Substitutions in a nanobody against ribosomal protein uL23

A phenylalanine on a helix, its ring offering a hydrophobic surface, marks this site on large ribosomal subunit protein uL23 from Mycoplasmatota. The binder is a nanobody. All structures and binding effects described here come from computer modelling rather than measurement.

Target sequence: MAKVVDAKYYDLLRTPIITENSMQLVESANRYTFKVPKTANKVEIKKAVEAVFGVEVIKVNTITVLPKYKKVGKYAGLKPGYKKAIVQLKEGQKIPAFAV

Starting nanobody: QVQLQESGGGLVQAGGSLRLSCAASRSDIVLIHMNWYRQPPGMQRELVATININDSAEYADSVKGRFTISRDRARNTVYLQMNSLKPEDTGVYYCNAIALDLRRYRLEEYWGQGTQVTVSS

Backbone model:
Amino acid sequence: MAKVVDAKYYDLLRTPIITENSMQLVESANRYTFKVPKTANKVEIKKAVEAVFGVEVIKVNTITVLPKYKKVGKYAGLKPGYKKAIVQLKEGQKIPAFAV
Amino acid sequence: QVQLQESGGGLVQAGGSLRLSCAASRSDIVLIHMNWYRQPPGMQRELVATININDSAEYADSVKGRFTISRDRARNTVYLQMNSLKPEDTGVYYCNAIALDLRRYRLEEYWGQGTQVTVSS
């Protein structure tokens, strides 16, 4: 039965992290990295990835990135923190969009 | 700035076939999860079919066995093949996608403008 992907799921996954290190994880360990809200938990992240990409997630790791003070000239501000989610897919499954 | 464009709608007799197309306006947009919705006259919009990045598809019970969703990755286009059409399939068909914008590295939701499908008895 066709199901609507809840908007909260792709809002949660809005910002994939695509760097040399994260792409190495895709190739070596089938692990995909996303910037997610600090309030996101592993269950939500798993559901969101499975719903948006149509894959099976076997593991979710999260890393909390703390806020940092950032000064640009005479102006200072707090760079907000975020959470990294590292999502491992079932063997044989991929998200081809990251290979582009 | 990114737009989805539906095409292939029209008037067809019951039992006939139509093939709808939905194309992204930019080639650097990767379609991740695509949906076809329809809005029958005077009714709420309803989900018809969905296809994910791995080409796994799901269908509403009312169209299962008659409709087929597919995609052409090279043309950045998704299709809906509609066979054995019935008058109750009449409505405006909308393409919807979650896509990765490769310029911004962001997942975004996009909607098309719709294409009319009319199935006469």
């Amino acid at each position: 039965m066709a199901k609507v992907v809840d908007a909260k799921y792709y809002d949660l996954l809005r910002t994939p992290i695509i760097t040399e290190n994260s792409m190495q994880l895709v190739e070596s360990a089938n692990r995909y990295t996303f910037k997610v809200p600090k309030t996101a938990n592993k269950v939500e992240i798993k559901k969101a990835v499975e719903a948006v990409f149509g894959v099976e997630v076997i593991k979710v790791n999260t890393i909390t990135v703390l806020p940092k003070y950032k000064k640009v000239g005479k102006y200072a501000g707090l760079k907000p923190g975020y959470k990294k989610a590292i999502v491992q897919l079932k063997e044989g499954q991929k998200i081809p969009a990251f290979a582009v | 700035q990114v737009q989805l464009q539906e095409s292939g709608g029209g008037l067809v007799q019951a039992g006939g076939s139509l093939r709808l197309s939905c194309a992204a306006s930019r080639s650097d947009i990767v379609l991740i999860h695509m949906n076809w919705y329809r809005q029958p006259p005077g009714m709420q919009r309803e989900l018809v079919a969905t296809i994910n990045i791995n080409d796994s598809a799901e269908y509403a019970d009312s169209v299962k066995g008659r409709f087929t969703i597919s995609r052409d990755r090279a043309r950045n286009t998704v299709y809906l093949q509609m066979n054995s059409l019935k008058p109750e399939d009449t409505g405006v068909y909308y393409c919807n996608a979650i896509a990765l914008d490769l310029r911004r590295y962001r997942l975004e939701e996009y909607w098309g403008q719709g294409t009319q499908v009319t199935v006469s008895s």

Residues are numbered sequentially along each chain, not by an antibody scheme. Substitutions are always in the nanobody, and each mutant is compared with the template, the best design so far.

1. What happens on changing asparagine 52 to valine in CDR2 and tyrosine 105 to glutamine in CDR3? Result: The modelled interface is about the same, and the template stays. Valine cannot keep Asn52's hydrogen bond to the target's Gly54 backbone, and glutamine only grazes target Ile18, where tyrosine rested. Neither original contact appears essential.

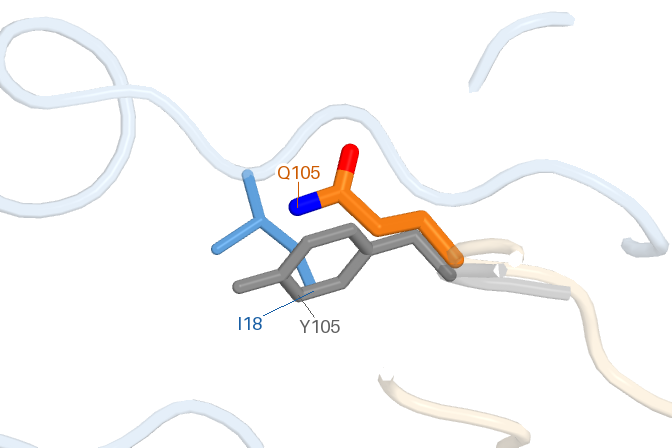
Tyrosine 105 to glutamine beside Ile18, with the old side chain gray, the new one orange and target residues blue. The close-ups each come from a single predicted structure, whose polar contacts are dashed; the text counts only contacts that most of the models share.

2. What about asparagine 52 to tyrosine with arginine 106 to tyrosine in CDR3? Result: The modelled interface deteriorates, so the template stays. Asn52 bonded to target Gly54, and Arg106 lay against target Arg14 despite their like charges. The mutant cannot be placed reliably, leaving it unclear whether either ring fits.

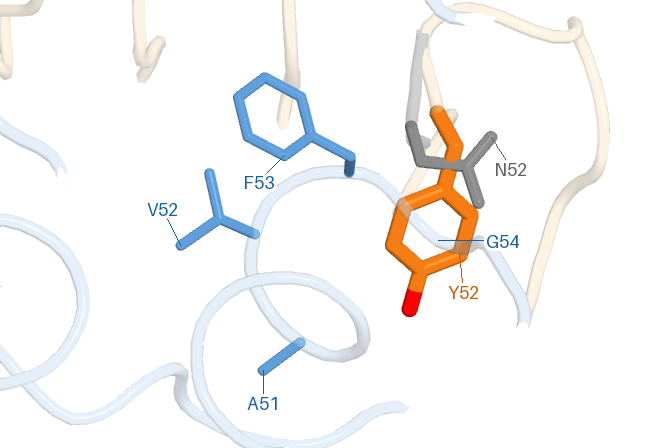
Asparagine 52 to tyrosine near target Phe53 and Gly54.

3. How does histidine 33 to arginine in CDR1 fare with leucine 107 to methionine in CDR3? Result: The modelled interface improves, making this the template. Arginine keeps histidine's contact with target Val5 and reaches far enough to hydrogen-bond to the backbone of target Ala51 and Val52. Flexible methionine trades target Leu13 for Phe53 and extends the backbone bonding to target Arg14. Either substitution may outweigh the losses elsewhere, which include Asn52's bond.

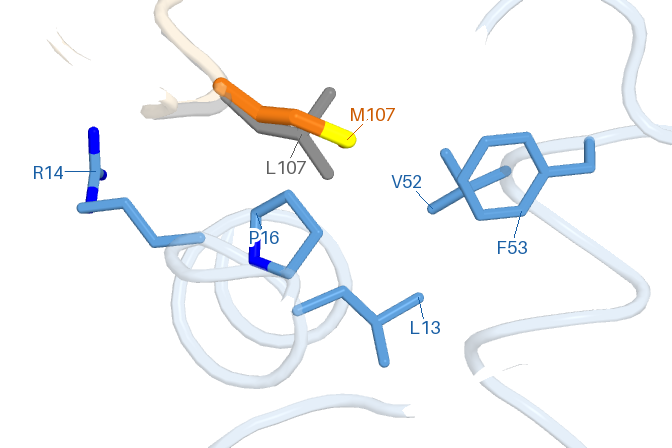
Leucine 107 to methionine among target Leu13, Arg14 and Phe53.

4. What follows from arginine 106 to tyrosine plus methionine 107 to glutamate? Result: The modelled interface deteriorates sharply, and both are discarded. Both original residues lay against target Arg14; the mutant has no dependable pose. A charge beside target Phe53, where methionine sat, is plausibly costly, though Tyr106 also featured in mutant 2.

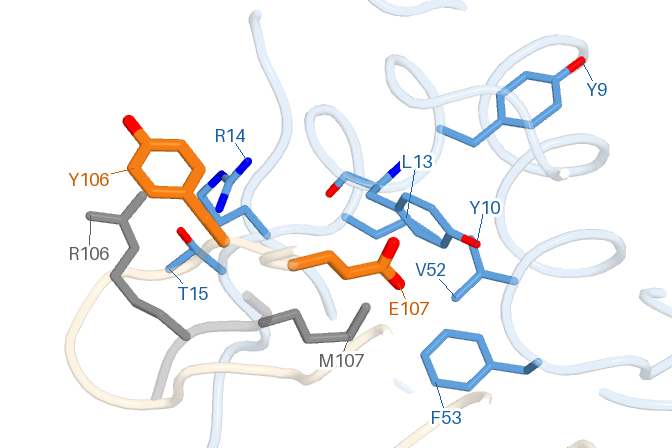
Methionine 107 to glutamate and arginine 106 to tyrosine, laid onto the earlier design's pose, near target Arg14 and Phe53.

5. What comes of threonine 50 to serine in CDR2 and leucine 100 to phenylalanine in CDR3? Result: The modelled interface holds level, leaving the template in place. Serine gives up threonine's faint contact with target Ala2. Phenylalanine spreads beyond target Pro16 to Ile18 and Phe98, but the nanobody's Tyr105 and Arg106 lose their packing, perhaps cancelling the gain.

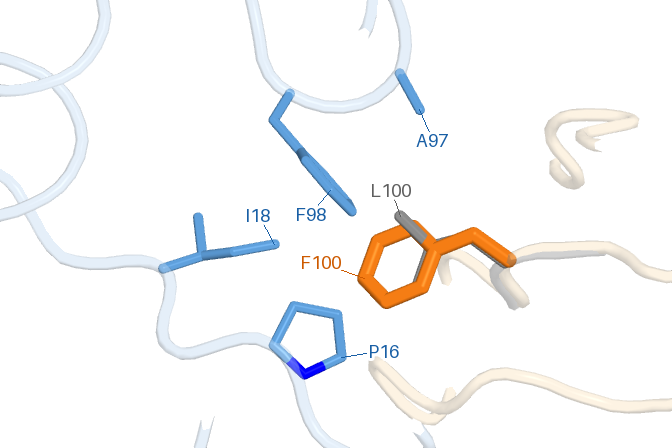
Leucine 100 to phenylalanine by target Pro16, Ile18 and Phe98.

6. How do isoleucine 32 to threonine in CDR1 and arginine 106 to lysine perform? Result: The modelled interface deteriorates greatly; neither is kept. No trustworthy pose emerges. Smaller, more polar threonine may cover target Phe53 less well than isoleucine, or lysine may not reproduce arginine's packing against target Arg14.

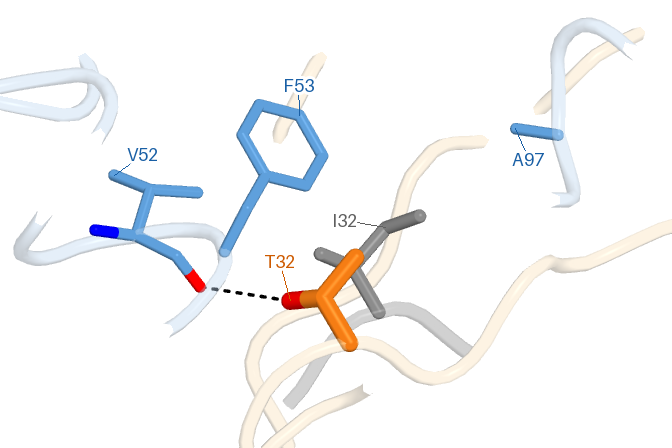
Isoleucine 32 to threonine beside target Val52, Phe53 and Ala97.

7. What does isoleucine 53 to glutamine in CDR2 do alongside leucine 100 to phenylalanine? Result: The modelled interface improves greatly, giving a new template. Isoleucine rested on target Pro96, whereas glutamine lies against target Phe53 and hydrogen-bonds to the backbone of Phe53 and Lys94. Phe100 adds target Ile18, Ala97 and Phe98 to leucine's Pro16 contact. Since Phe100 brought no net gain in mutant 5, glutamine or the combination probably matters.

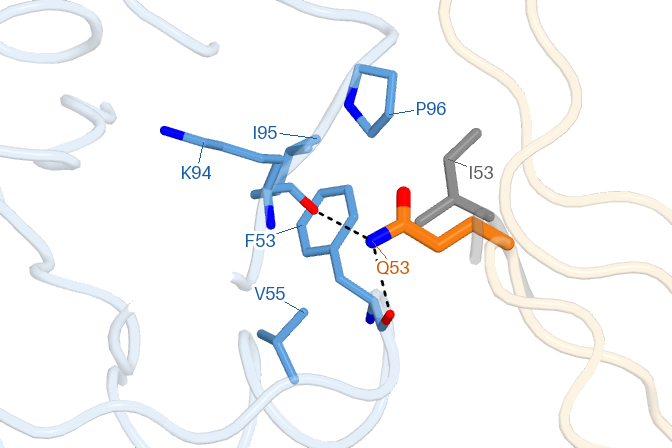
Isoleucine 53 to glutamine near target Phe53, Lys94 and Pro96.

8. What is the effect of glutamine 53 to isoleucine with serine 56 to asparagine, both in CDR2? Result: The modelled interface deteriorates, and the template stands. Isoleucine returns to target Pro96 and has no amide to bond with the target backbone, a likely cause. Asn56 merely brushes target Gly54, where serine had no stable contact.

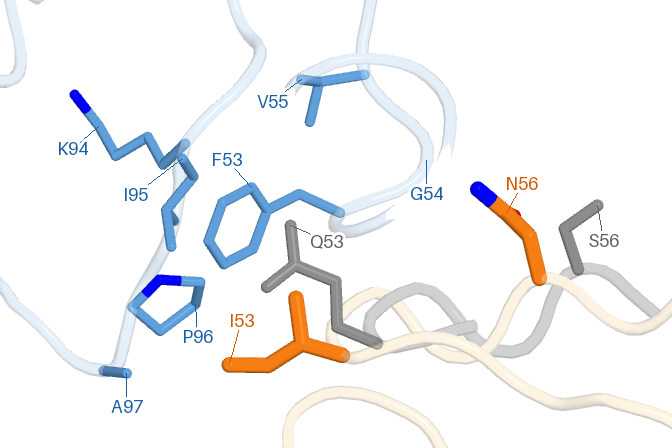
Glutamine 53 to isoleucine and serine 56 to asparagine near target Phe53, Gly54 and Pro96.

9. What if CDR2 takes asparagine 52 to aspartate and glutamate 58 to aspartate? Result: Little changes in the modelled interface, and the template remains. Position 52 skims target Gly54 with either residue, and the shorter acid at 58 still reaches target Ala2.

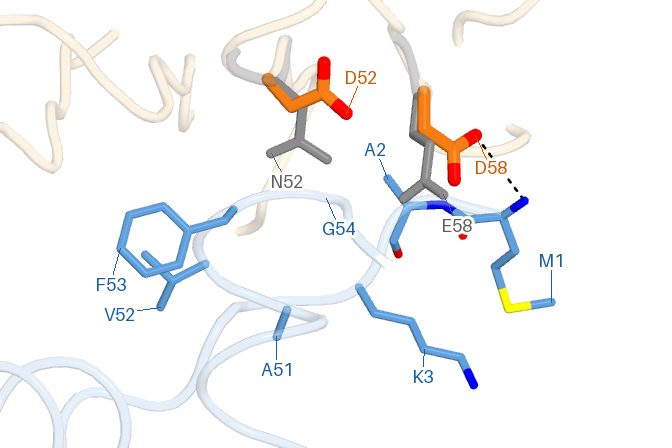
Glutamate 58 to aspartate and asparagine 52 to aspartate near target Ala2 and Gly54.

10. How does glutamine 53 to histidine fare with tyrosine 59 to phenylalanine in CDR2? Result: The modelled interface deteriorates steeply, so both are dropped. Histidine lies along target Ile95, Pro96 and Ala97 without glutamine's hydrogen bonds. Position 59 keeps its backbone-to-backbone bond with target Ala2, which makes histidine the likelier cause.

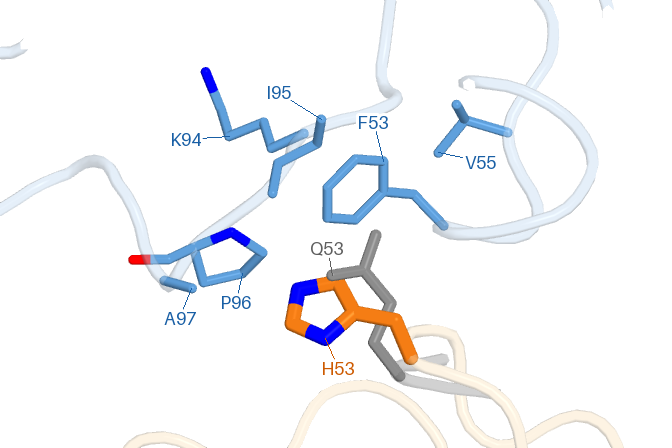
Glutamine 53 to histidine beside target Ile95, Pro96 and Ala97.

11. What happens with phenylalanine 100 to leucine and tyrosine 105 to valine? Result: The modelled interface deteriorates, and neither carries forward. Leucine retains only target Pro16 from the patch the ring covered, and the nanobody's Met107 loses target Phe98. Valine meets target Ile18 more closely than tyrosine did, apparently without compensating.

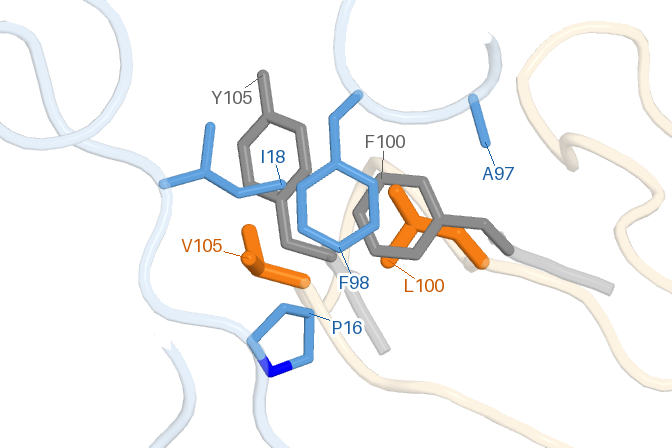
Phenylalanine 100 to leucine and tyrosine 105 to valine near target Pro16, Ile18 and Phe98.

12. What about asparagine 52 to leucine plus phenylalanine 100 to glutamine? Result: A large deterioration in the modelled interface leaves the template unchanged. The mutant's placement is uncertain. Asn52 hardly met target Gly54, while Phe100 covered a hydrophobic patch that probably suits a polar amide poorly; leucine could also contribute.

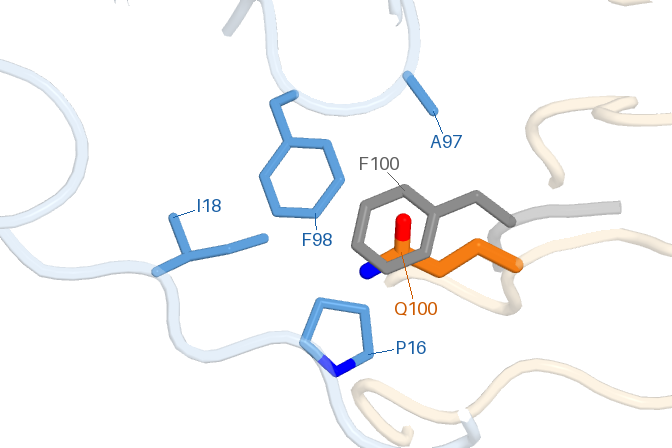
Phenylalanine 100 to glutamine by target Pro16, Ala97 and Phe98.

13. What follows from isoleucine 98 to leucine and tyrosine 105 to isoleucine, both in CDR3? Result: The modelled interface improves, and this mutant becomes the template. Leucine, branching farther from the backbone, keeps target Tyr10 and adds Val52. Ile105 settles against target Ile18, which tyrosine only grazed and Phe100 now leaves. Closer hydrophobic fit at either position may explain the gain.

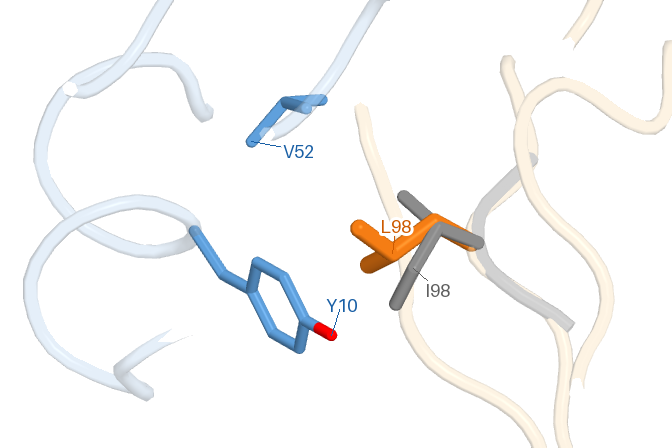
Isoleucine 98 to leucine beside target Tyr10 and Val52.

14. How does glutamine 53 to isoleucine perform with glutamate 58 to aspartate? Result: The modelled interface deteriorates markedly; the template stays. Isoleucine exchanges glutamine's hydrogen bonds for contact with target Pro96 and Ala97. Aspartate keeps target Met1 and Ala2 and gains bonds to their backbone, so suspicion falls on position 53.

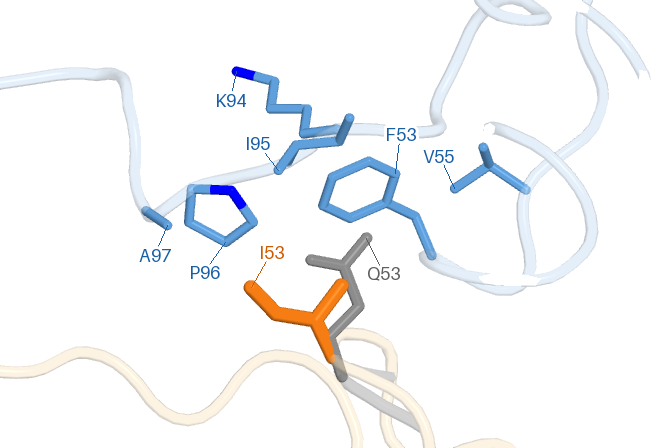
Glutamine 53 to isoleucine near target Phe53, Pro96 and Ala97.

15. What does glutamate 58 to aspartate do with arginine 106 to glutamate? Result: The modelled interface deteriorates, and both are set aside. Asp58 stays against target Met1 and Ala2, bonding to the Met1 backbone. Glu106 might be expected to attract target Arg14, yet it scarcely reaches it, and the nanobody's Glu108 loses its salt bridge there. Those losses may outweigh the relief of repulsion.

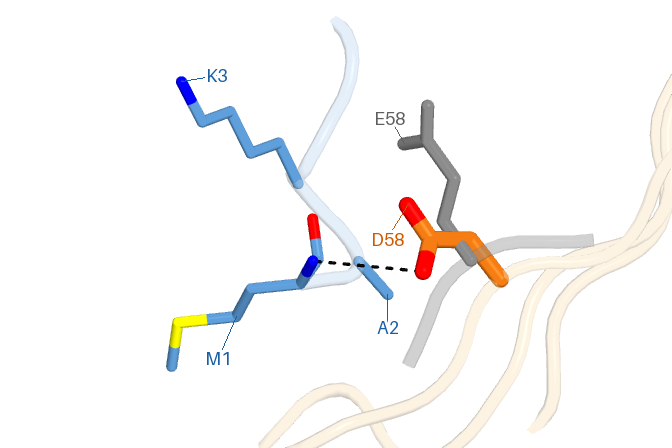
Glutamate 58 to aspartate near target Met1, Ala2 and Lys3.

16. What comes of asparagine 54 to lysine in CDR2 and glutamate 109 to alanine in CDR3? Result: The modelled interface deteriorates heavily, so the template holds. Lysine bonds to the backbone of target Gly54, which asparagine only brushed. Short alanine largely surrenders glutamate's contact with target Tyr10, and Met107 loses a bond to target Arg14. With other bonds gained elsewhere, the contacts do not explain the size of the drop.

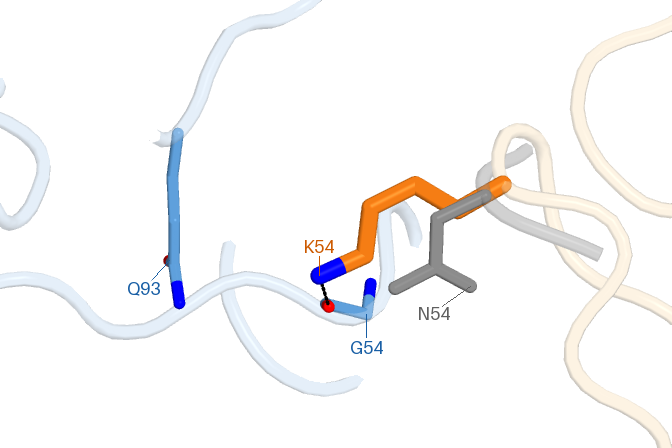
Asparagine 54 to lysine near target Gly54 and Gln93.

17. What is the effect of glutamine 53 to valine with glutamate 58 to glutamine? Result: The modelled interface deteriorates sharply, and neither is adopted. Valine still touches target Phe53 but lacks the hydrogen bonds, suggesting that packing alone is insufficient. Gln58 keeps target Ala2 and loses Met1, which may add to the cost.

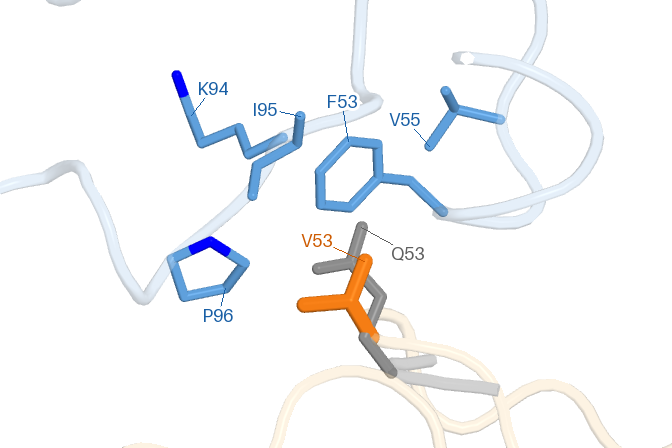
Glutamine 53 to valine near target Phe53 and Lys94.

The best design is mutant 13, carrying Arg33, Gln53, Leu98, Phe100, Ile105 and Met107. Its interface is confidently modelled and predicted to be far better than the starting one.

Final nanobody: QVQLQESGGGLVQAGGSLRLSCAASRSDIVLIRMNWYRQPPGMQRELVATINQNDSAEYADSVKGRFTISRDRARNTVYLQMNSLKPEDTGVYYCNALAFDLRRIRMEEYWGQGTQVTVSS

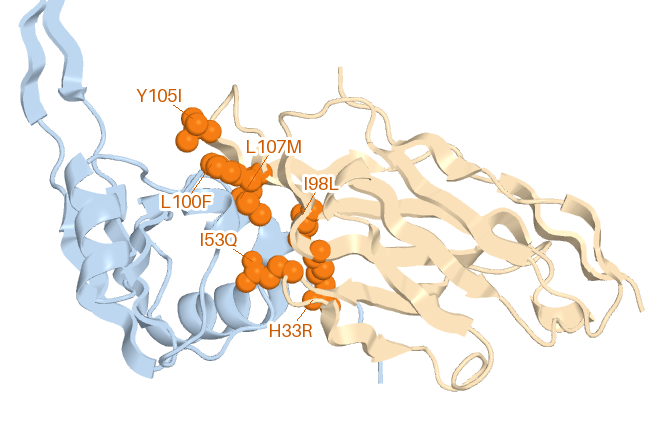
The final complex, with the target pale blue, the nanobody pale orange and side chains that differ from the start as orange spheres.

The predictions favor a binder that combines hydrophobic cover with hydrogen bonds to the target's backbone. Because substitutions came in pairs, individual credit remains an inference. The strongest pattern is glutamine at nanobody position 53, bonding to target Phe53 and Lys94: every mutant replacing it with isoleucine, valine or histidine fares worse. Long, polar Arg33 similarly reaches the backbone of target Ala51.

For hydrophobic cover, the predictions favor the nanobody's Ile32 and Met107 against target Phe53, an aromatic ring at 100 over target Pro16, Ala97 and Phe98, leucine at 98 by target Tyr10 and Val52, and isoleucine at 105 on target Ile18. Framework Leu47, with Glu58 and Tyr59, holds the target's N-terminal stretch.

The models argue against polar or charged replacements at nanobody positions 32, 100 and 107, and, tentatively, against pairing Lys54 with Ala109. They also favor keeping Arg106 beside target Arg14, with Glu108 supplying the salt bridge: despite the like charges, every mutant that replaces this arginine is predicted to be worse.